The target is holo-[acyl-carrier-protein] synthase from an unclassified Streptomyces: MCDRIGTDLVSIARVRSMVDRCGQDLLHRLLTPREFHDSGGGRGDVSYHAVAGRIAAKEAVFKLFHEGSTILPWLDIEIRRSPSGALEPALRGKAAELAASIGLGRVALSTSHDGDYAVAFATASLHR

The starting design is an 84-residue minibinder: VDYSEYEEELETRRKEYAEIKELLIELAQIAKKNPNNKEVKEIFKEAKELVKDFKIKNFPGDMQALIRWLRVFLDVLVERPRRR

Backbone model:
Amino acid sequence: MCDRIGTDLVSIARVRSMVDRCGQDLLHRLLTPREFHDSGGGRGDVSYHAVAGRIAAKEAVFKLFHEGSTILPWLDIEIRRSPSGALEPALRGKAAELAASIGLGRVALSTSHDGDYAVAFATASLHR
Amino acid sequence: VDYSEYEEELETRRKEYAEIKELLIELAQIAKKNPNNKEVKEIFKEAKELVKDFKIKNFPGDMQALIRWLRVFLDVLVERPRRR
Repeated sequence: MCDRIGTDLVSIARVRSMVDRCGQDLLHRLLTPREFHDSGGGRGDVSYHAVAGRIAAKEAVFKLFHEGSTILPWLDIEIRRSPSGALEPALRGKAAELAASIGLGRVALSTSHDGDYAVAFATASLHR
Repeated sequence: VDYSEYEEELETRRKEYAEIKELLIELAQIAKKNPNNKEVKEIFKEAKELVKDFKIKNFPGDMQALIRWLRVFLDVLVERPRRR
């Protein structure tokens, strides 16, 4: 049984527009170097589906923490592809500290995209 | 009935709203100081459009998400006037 769920829906066209207007500097503030490369950035061309999926995943994970006024930075969540091919969040910095503090267990993540949208769902249990 | 829980929630929303206002003011000040910089204008325009999108959602958790985004846009915008 999960105690918490978060979800988010991200327009792929909106992500493209943000990158077009703001440049790749934007991506480096949203994505870790690993995520940037995994999204195609190391080849000079990001996949906007992959970027949108990771943004949606981070937003879904952030919604698991919505107690209090703590606002966690984007780079504290890294979305990794496991050997099985599943996307998994790796919590870092203040996000990892807060997760430990509140007893947030393993985060399960699922993403999908169709048409212009990427969607993500995140679930976790509280152990305390 | 103890209403102190509601007062704490309201104070949290007030602080989040105040931070959104402060971030937008700072973004606007950088844009005003750089009137001939098209990149700065485009970044500020994107930030304003993002705020409109969050108003449509009307979810309490969206205020923290909006702050997280505006902090990124501010970080990007601060760097642009320093570039040649």

The site on the target combines nonpolar residues (Met18, Cys22, Leu26, Leu30, Trp74) with charged ones (Arg14, Arg21, Asp25, Arg29, Glu59) and a loop bearing Ile71. The binder meets it mainly through helices 2 and 3. All structures and binding outcomes here are computed predictions, not measurements. Each step applies several swaps to the reference, the best design so far. Swapped residues are the binder's, and the partners they touch are the target's.

Step 1 swaps lysine 45 to valine, alanine 65 to isoleucine and aspartate 75 to glycine. Lys45 lies against the like-charged Arg21, Ala65 grazes Glu59, and Asp75 rests on Arg29. The prediction flags a possible affinity loss. Val45 nearly loses Arg21, Gly75 bonds to Arg29 through its backbone, and Ile65 presses on Glu59 and Lys63, charged neighbours that may suit a bulky hydrocarbon poorly.

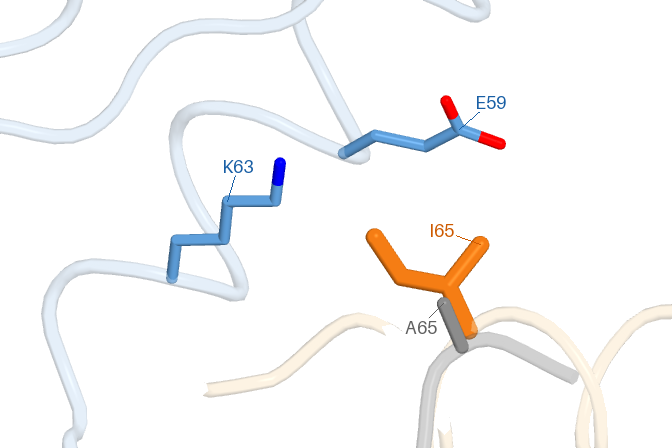
Alanine 65 to isoleucine beside target Glu59 and Lys63, with the old side chain gray, the new one orange and target residues blue. Here and below, any dashes link polar atoms that lie close in one sampled model; the discussion ignores those that don't recur across predictions.

Step 2 swaps aspartate 53 to glutamate, aspartate 75 to glycine and arginine 83 to methionine. Asp53 and Arg83 form salt bridges with Arg14 and Asp25 respectively, while Asp75 touches Arg29. Computationally, this binder binds comparably to the reference. Glu53 keeps its bridge, Gly75 again hydrogen-bonds to Arg29, and Met83 disengages, suggesting that the Arg83 bridge is dispensable.

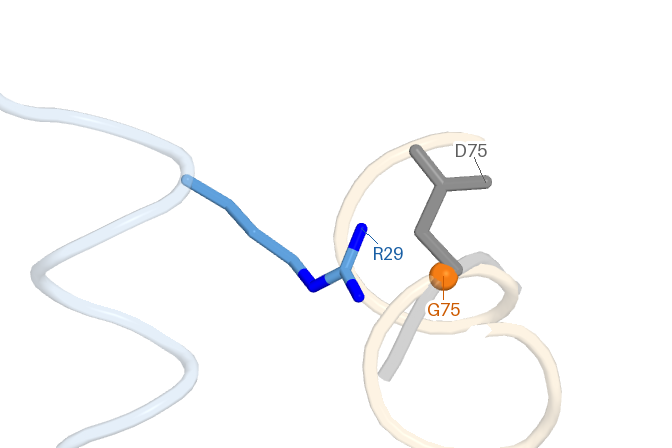
Aspartate 75 to glycine beside target Arg29.

Step 3 swaps glutamate 42 to arginine and isoleucine 43 to serine in helix 2, where Glu42 pairs with Arg21 and Ile43 covers Cys22. This yields a binder predicted to grip less firmly than the reference. Arg42 touches Arg21 without a salt bridge, and Ser43 hardly reaches Cys22. Lost charge pairing and nonpolar cover may both contribute.

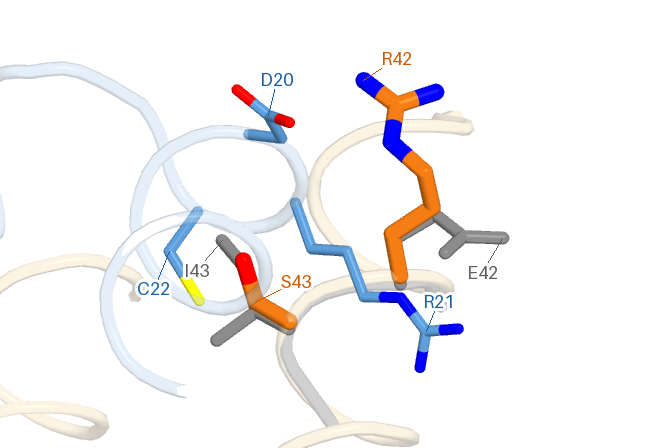
Glutamate 42 to arginine and isoleucine 43 to serine near target Asp20, Arg21 and Cys22.

Step 4 swaps tryptophan 69 to leucine, arginine 80 to phenylalanine and arginine 83 to alanine. Trp69, in helix 3, nestles among Met18, Leu30, Ile55 and Trp74 and hydrogen-bonds to Glu59; both arginines pair with Asp25. After these swaps, the binder is expected to hold on more loosely than the reference. Leu69 retains only Trp74, and both salt bridges vanish. Leucine probably underfills the pocket, though its effect is not isolated.

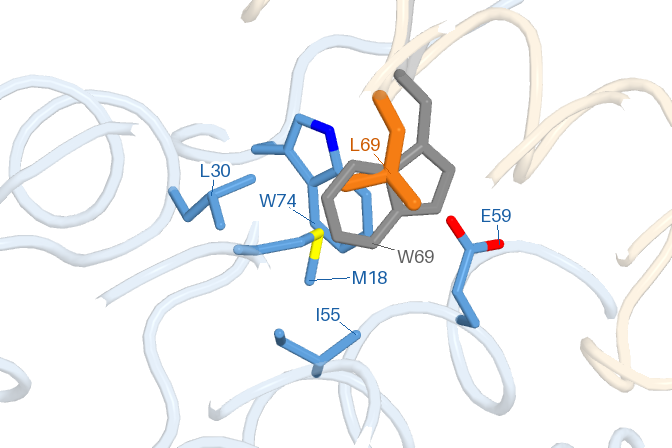
Tryptophan 69 to leucine among target Met18, Leu30, Ile55, Glu59 and Trp74.

Step 5 swaps glutamate 42 to glutamine, valine 72 to aspartate and valine 76 to isoleucine. Glu42 pairs with Arg21; in helix 3, Val72 touches Arg29 and Leu30, and Val76 touches Asp25. Of the two designs, the better predicted binder is the reference, by far. Gln42 loses the bridge, Ile76 adds contacts, and Asp72 trades Leu30 for a hydrogen bond to Trp74. Placing a carboxylate beside nonpolar surface is likely costly.

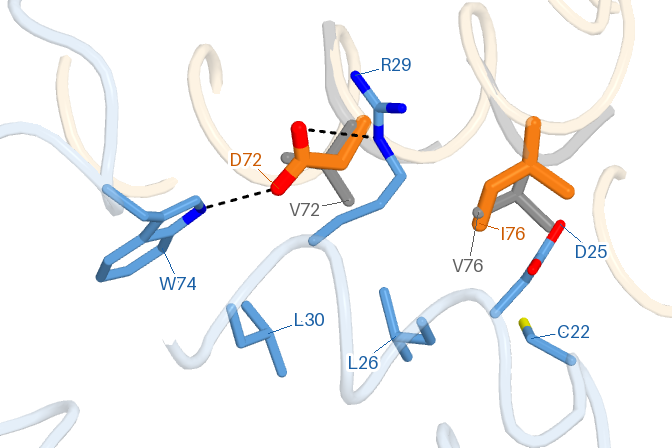
Valine 72 to aspartate and valine 76 to isoleucine near target Asp25, Leu26, Arg29, Leu30 and Trp74.

Step 6 swaps threonine 12 to isoleucine and glycine 61 to tyrosine. Thr12, in helix 1, touches Ser69, while loop residue Gly61 has no steady partner. The prediction flags possibly unchanged affinity. Ile12 shifts to Gly68, and Tyr61 meets Lys63 and hydrogen-bonds to His66, added contacts that bring no evident net benefit.

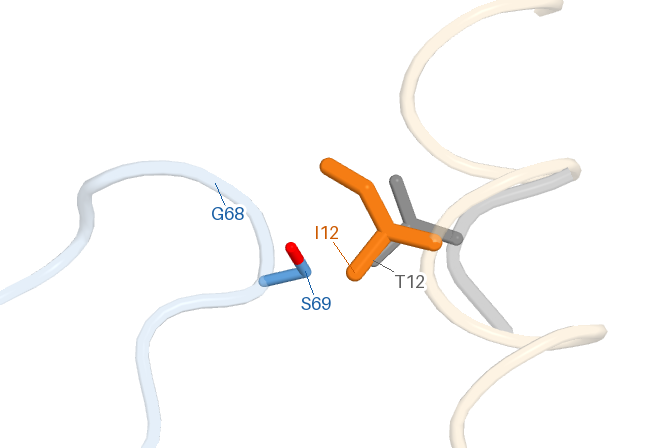
Threonine 12 to isoleucine beside target Gly68 and Ser69.

Step 7 swaps lysine 45 to arginine and aspartate 62 to tyrosine. Lys45 adjoins Arg21, and loop residue Asp62 brushes Lys63. In the calculation, this variant binds on a par with the reference. Tyr62 finds no lasting partner, and Arg45 still sets a positive charge beside Arg21, so any repulsion presumably persists.

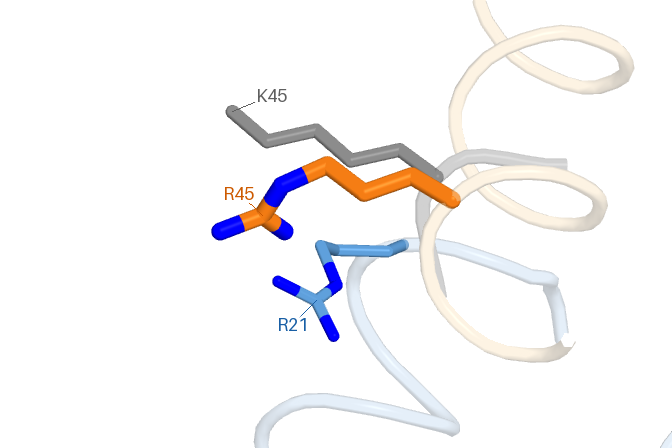
Lysine 45 to arginine beside target Arg21.

Step 8 swaps aspartate 62 to glutamate and aspartate 75 to glycine, residues that respectively graze Lys63 and rest on Arg29. The resulting binder is modelled to grip about as firmly as the reference. Gly75 repeats its backbone bond. Glu62 forms a salt bridge with Lys63 but approaches Asp8, so attraction and repulsion may cancel.

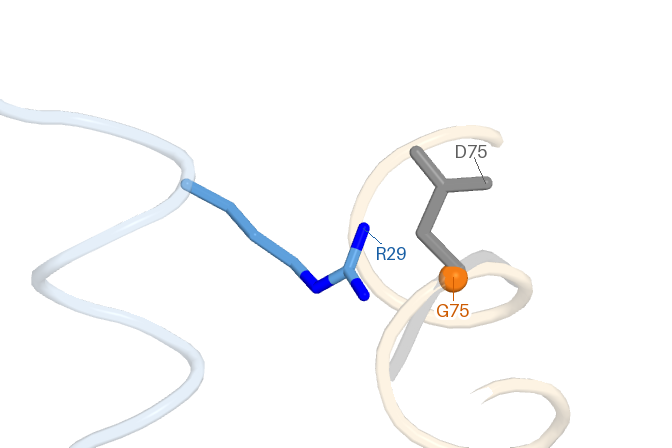
Aspartate 75 to glycine, shown with target Arg29.

Step 9 swaps lysine 57 to arginine and isoleucine 67 to asparagine. Loop residue Lys57 skims Asp8, and Ile67, in helix 3, leans on Ile71. With these swaps, the predicted hold is looser than the reference's. Arg57 has no stable contact. Asn67 still meets Ile71, but binder Arg71 stops packing there; a polar amide is probably a poorer match for that nonpolar side chain.

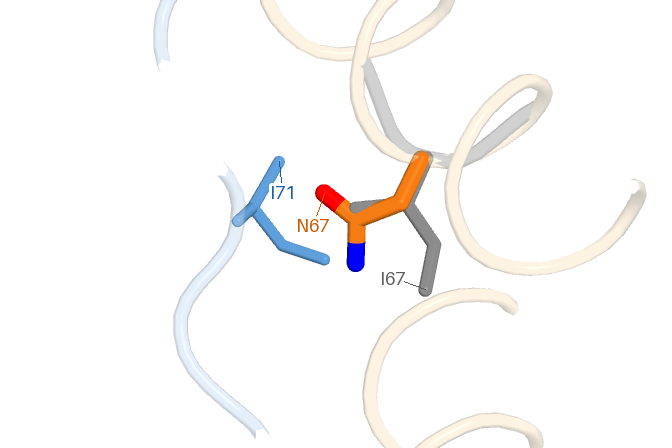
Isoleucine 67 to asparagine beside target Ile71.

Step 10 swaps leucine 50 to isoleucine and aspartate 62 to serine. Leu50, in helix 2, lightly contacts Arg14 and Met18, as Asp62 does Lys63. Between variant and reference, neither is the better predicted binder. Ile50 only grazes Arg14 and Ser62 is unengaged. Binder Arg80 and Arg83 lose their bridges to Asp25, which suggests these contribute little.

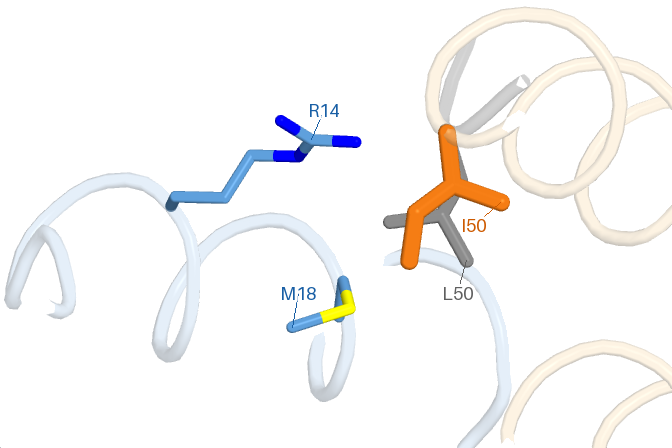
Leucine 50 to isoleucine near target Arg14 and Met18.

Step 11 swaps glutamate 16 to histidine, glutamate 42 to asparagine and glutamine 64 to alanine. Glu16, in helix 1, has no steady partner, Glu42 pairs with Arg21, and Gln64 touches Ile71. The prediction flags a possible affinity gain, and all three swaps enter the reference. His16 hydrogen-bonds to the Gly68 backbone and rests on Ile71, Asn42 bonds to the Arg21 backbone, and Ala64 meets Glu67 and Ile71. Binder Arg68 gains a salt bridge to Glu67. Fuller engagement of the target loop may explain the gain, though no single swap can be credited.

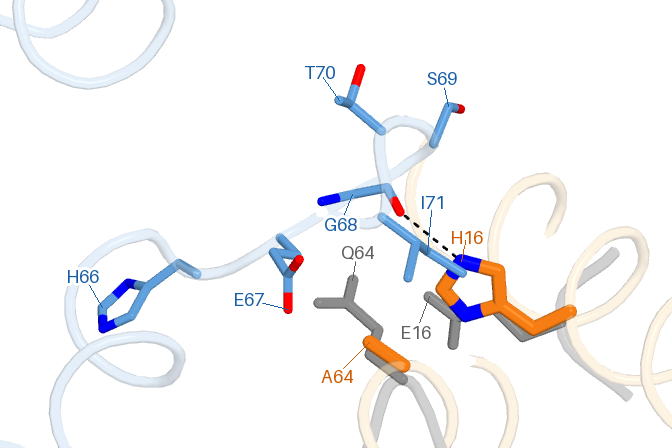
Glutamine 64 to alanine and glutamate 16 to histidine along target residues His66 to Ile71.

Step 12 swaps glutamate 46 to aspartate, valine 72 to histidine and valine 76 to alanine. Glu46, in helix 2, bridges Arg14 and Arg21 and touches Met18 and Cys22. Val72 contacts Arg29, Leu30 and Trp74, and Val76 contacts Asp25 and Arg29. Computationally, the variant binds far less favorably than the new reference. Asp46 keeps only Cys22, apparently too short for either bridge. His72 keeps only Arg29, which Ala76 scarcely reaches, so lost packing probably adds to the cost.

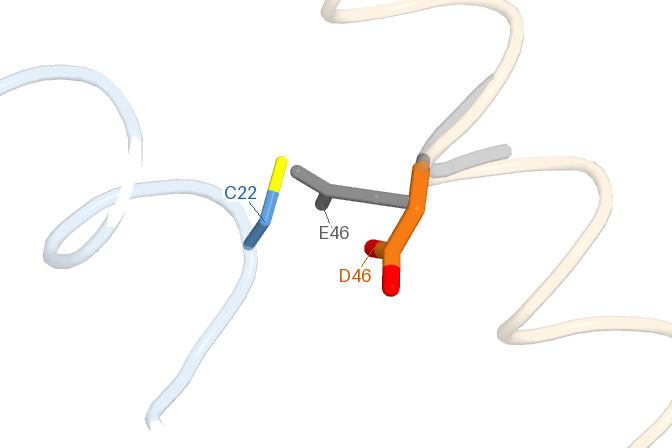
Glutamate 46 to aspartate near target Cys22, with the old binder laid onto the new pose.

Step 13 swaps isoleucine 43 to glutamate and arginine 71 to tyrosine. Ile43 covers Cys22, and Arg71 hydrogen-bonds to the backbone of target Ile71. The pair yields a binder expected to grip less firmly than the reference. Tyr71 loses that bond, while Glu43 stays against Cys22. As in step 3, a polar residue may suit this spot poorly.

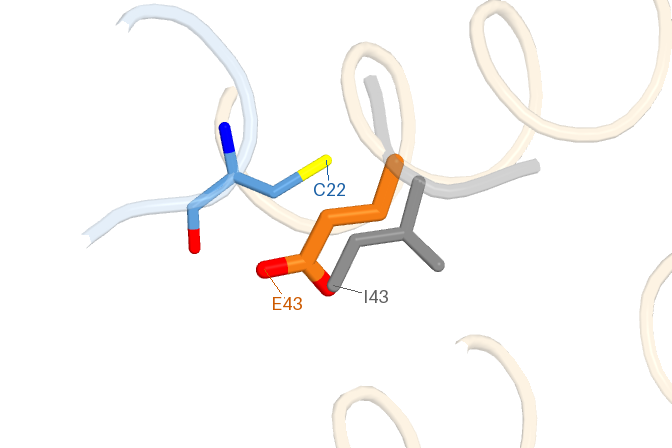
Isoleucine 43 to glutamate beside target Cys22.

Step 14 swaps isoleucine 56 to lysine and tryptophan 69 to phenylalanine. Ile56 has no steady partner, whereas Trp69 fills the nonpolar pocket and bonds to Glu59. Afterward, the binder is predicted to hold on more tightly than the reference, and both swaps are carried forward. Lys56 remains unengaged. Phe69 keeps Met18, Leu30 and Trp74 but gives up Ile55 and Glu59, while binder Phe59 gains Val10 and Arg14. The smaller ring may preserve packing that leucine cannot while letting the binder's loop settle closer.

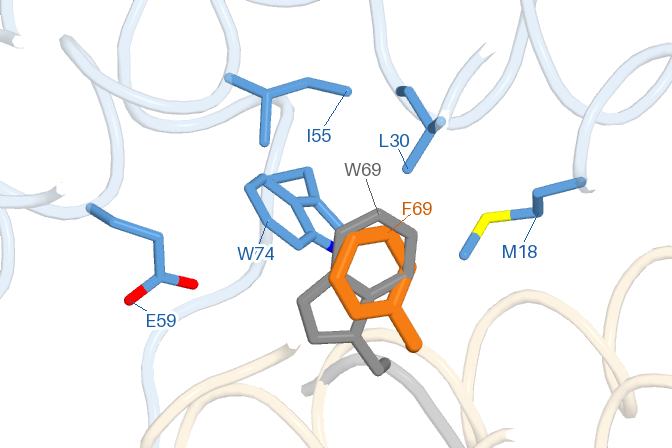
Tryptophan 69 to phenylalanine among target Met18, Leu30, Ile55, Glu59 and Trp74.

Step 15 swaps leucine 10 to glutamate and threonine 12 to isoleucine. Leu10 makes no lasting target contact, and Thr12 now touches Gly68. Of the two designs, the reference is the better modelled binder. Glu10 stays unengaged and Ile12 adds Ser69, but binder Glu46 loses its Arg14 bridge and binder Phe59 leaves Val10. Since Ile12 is tolerated in step 6, Glu10 may disturb the binder's fold, although local contacts do not explain the result.

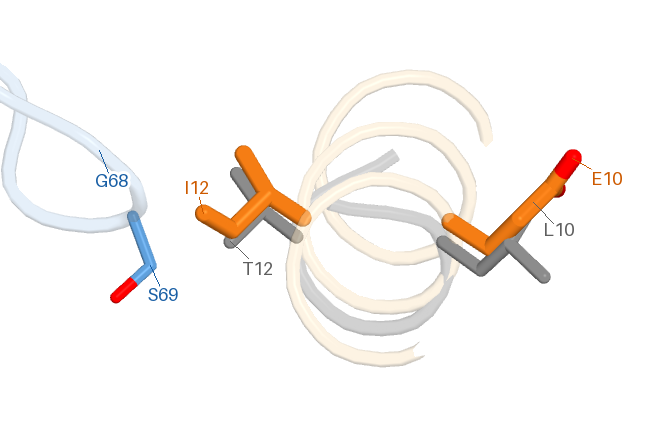
Threonine 12 to isoleucine and leucine 10 to glutamate, with target Gly68 and Ser69.

Step 16 swaps asparagine 42 to phenylalanine and isoleucine 67 to leucine, residues resting on Arg21 and Ile71 respectively. The prediction flags a possible large affinity loss. Phe42 spreads over Ser17, Met18, Arg21 and Cys22, binder Glu46 loses its Arg21 bridge, and Leu67 hardly reaches Ile71. The ring may crowd out the charge pair, while leucine's different branching may fit the loop poorly.

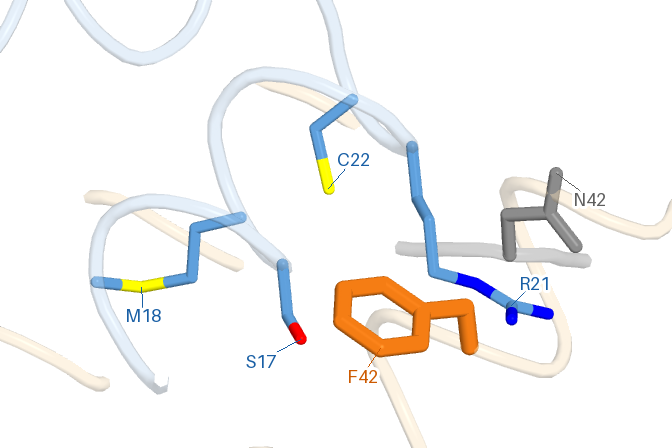
Asparagine 42 to phenylalanine near target Ser17, Met18, Arg21 and Cys22.

The best design overall comes from step 14 and carries His16, Asn42, Lys56, Ala64 and Phe69. It has a confidently modelled interface and is predicted to bind better than the start: VDYSEYEEELETRRKHYAEIKELLIELAQIAKKNPNNKEVKNIFKEAKELVKDFKKKNFPGDMAALIRFLRVFLDVLVERPRRR

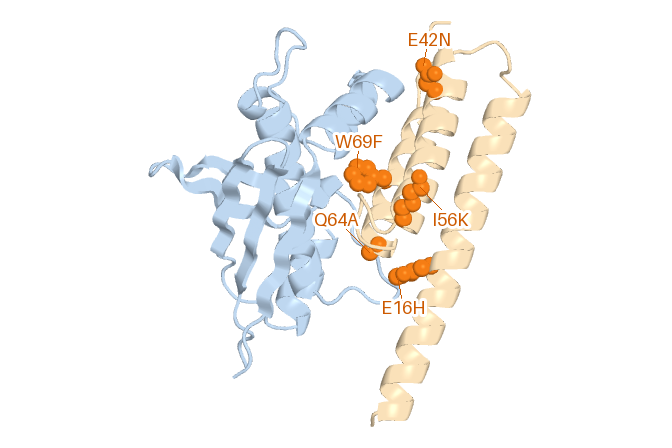
The final complex, with the target pale blue, the binder pale orange and side chains that differ from the start as orange spheres.

The predictions favor a nonpolar binder face with an aromatic ring at 69, preferably phenylalanine as tested alongside Lys56, against target Met18, Leu30 and Trp74. Binder Val72 and Phe73 extend that face, and isoleucines at 43 and 67 cover target Cys22 and Ile71. Around it, they favor long charged side chains: binder Glu46 spanning target Arg14 and Arg21, and binder Arg68, never varied, pairing with target Glu59 and Glu67. Binder His16, Asn42 and Ala64 are favored as a group, supplying hydrogen bonds to the target backbone and compact packing, while positions 62, 75 and 83 appear tolerant. Because the swaps come in combinations, the cautions are inferences: avoid polar or charged residues at binder positions 43, 67 and 72, leucine at 67 or 69, a shorter acid at 46, and a bulky or positive side chain at 42.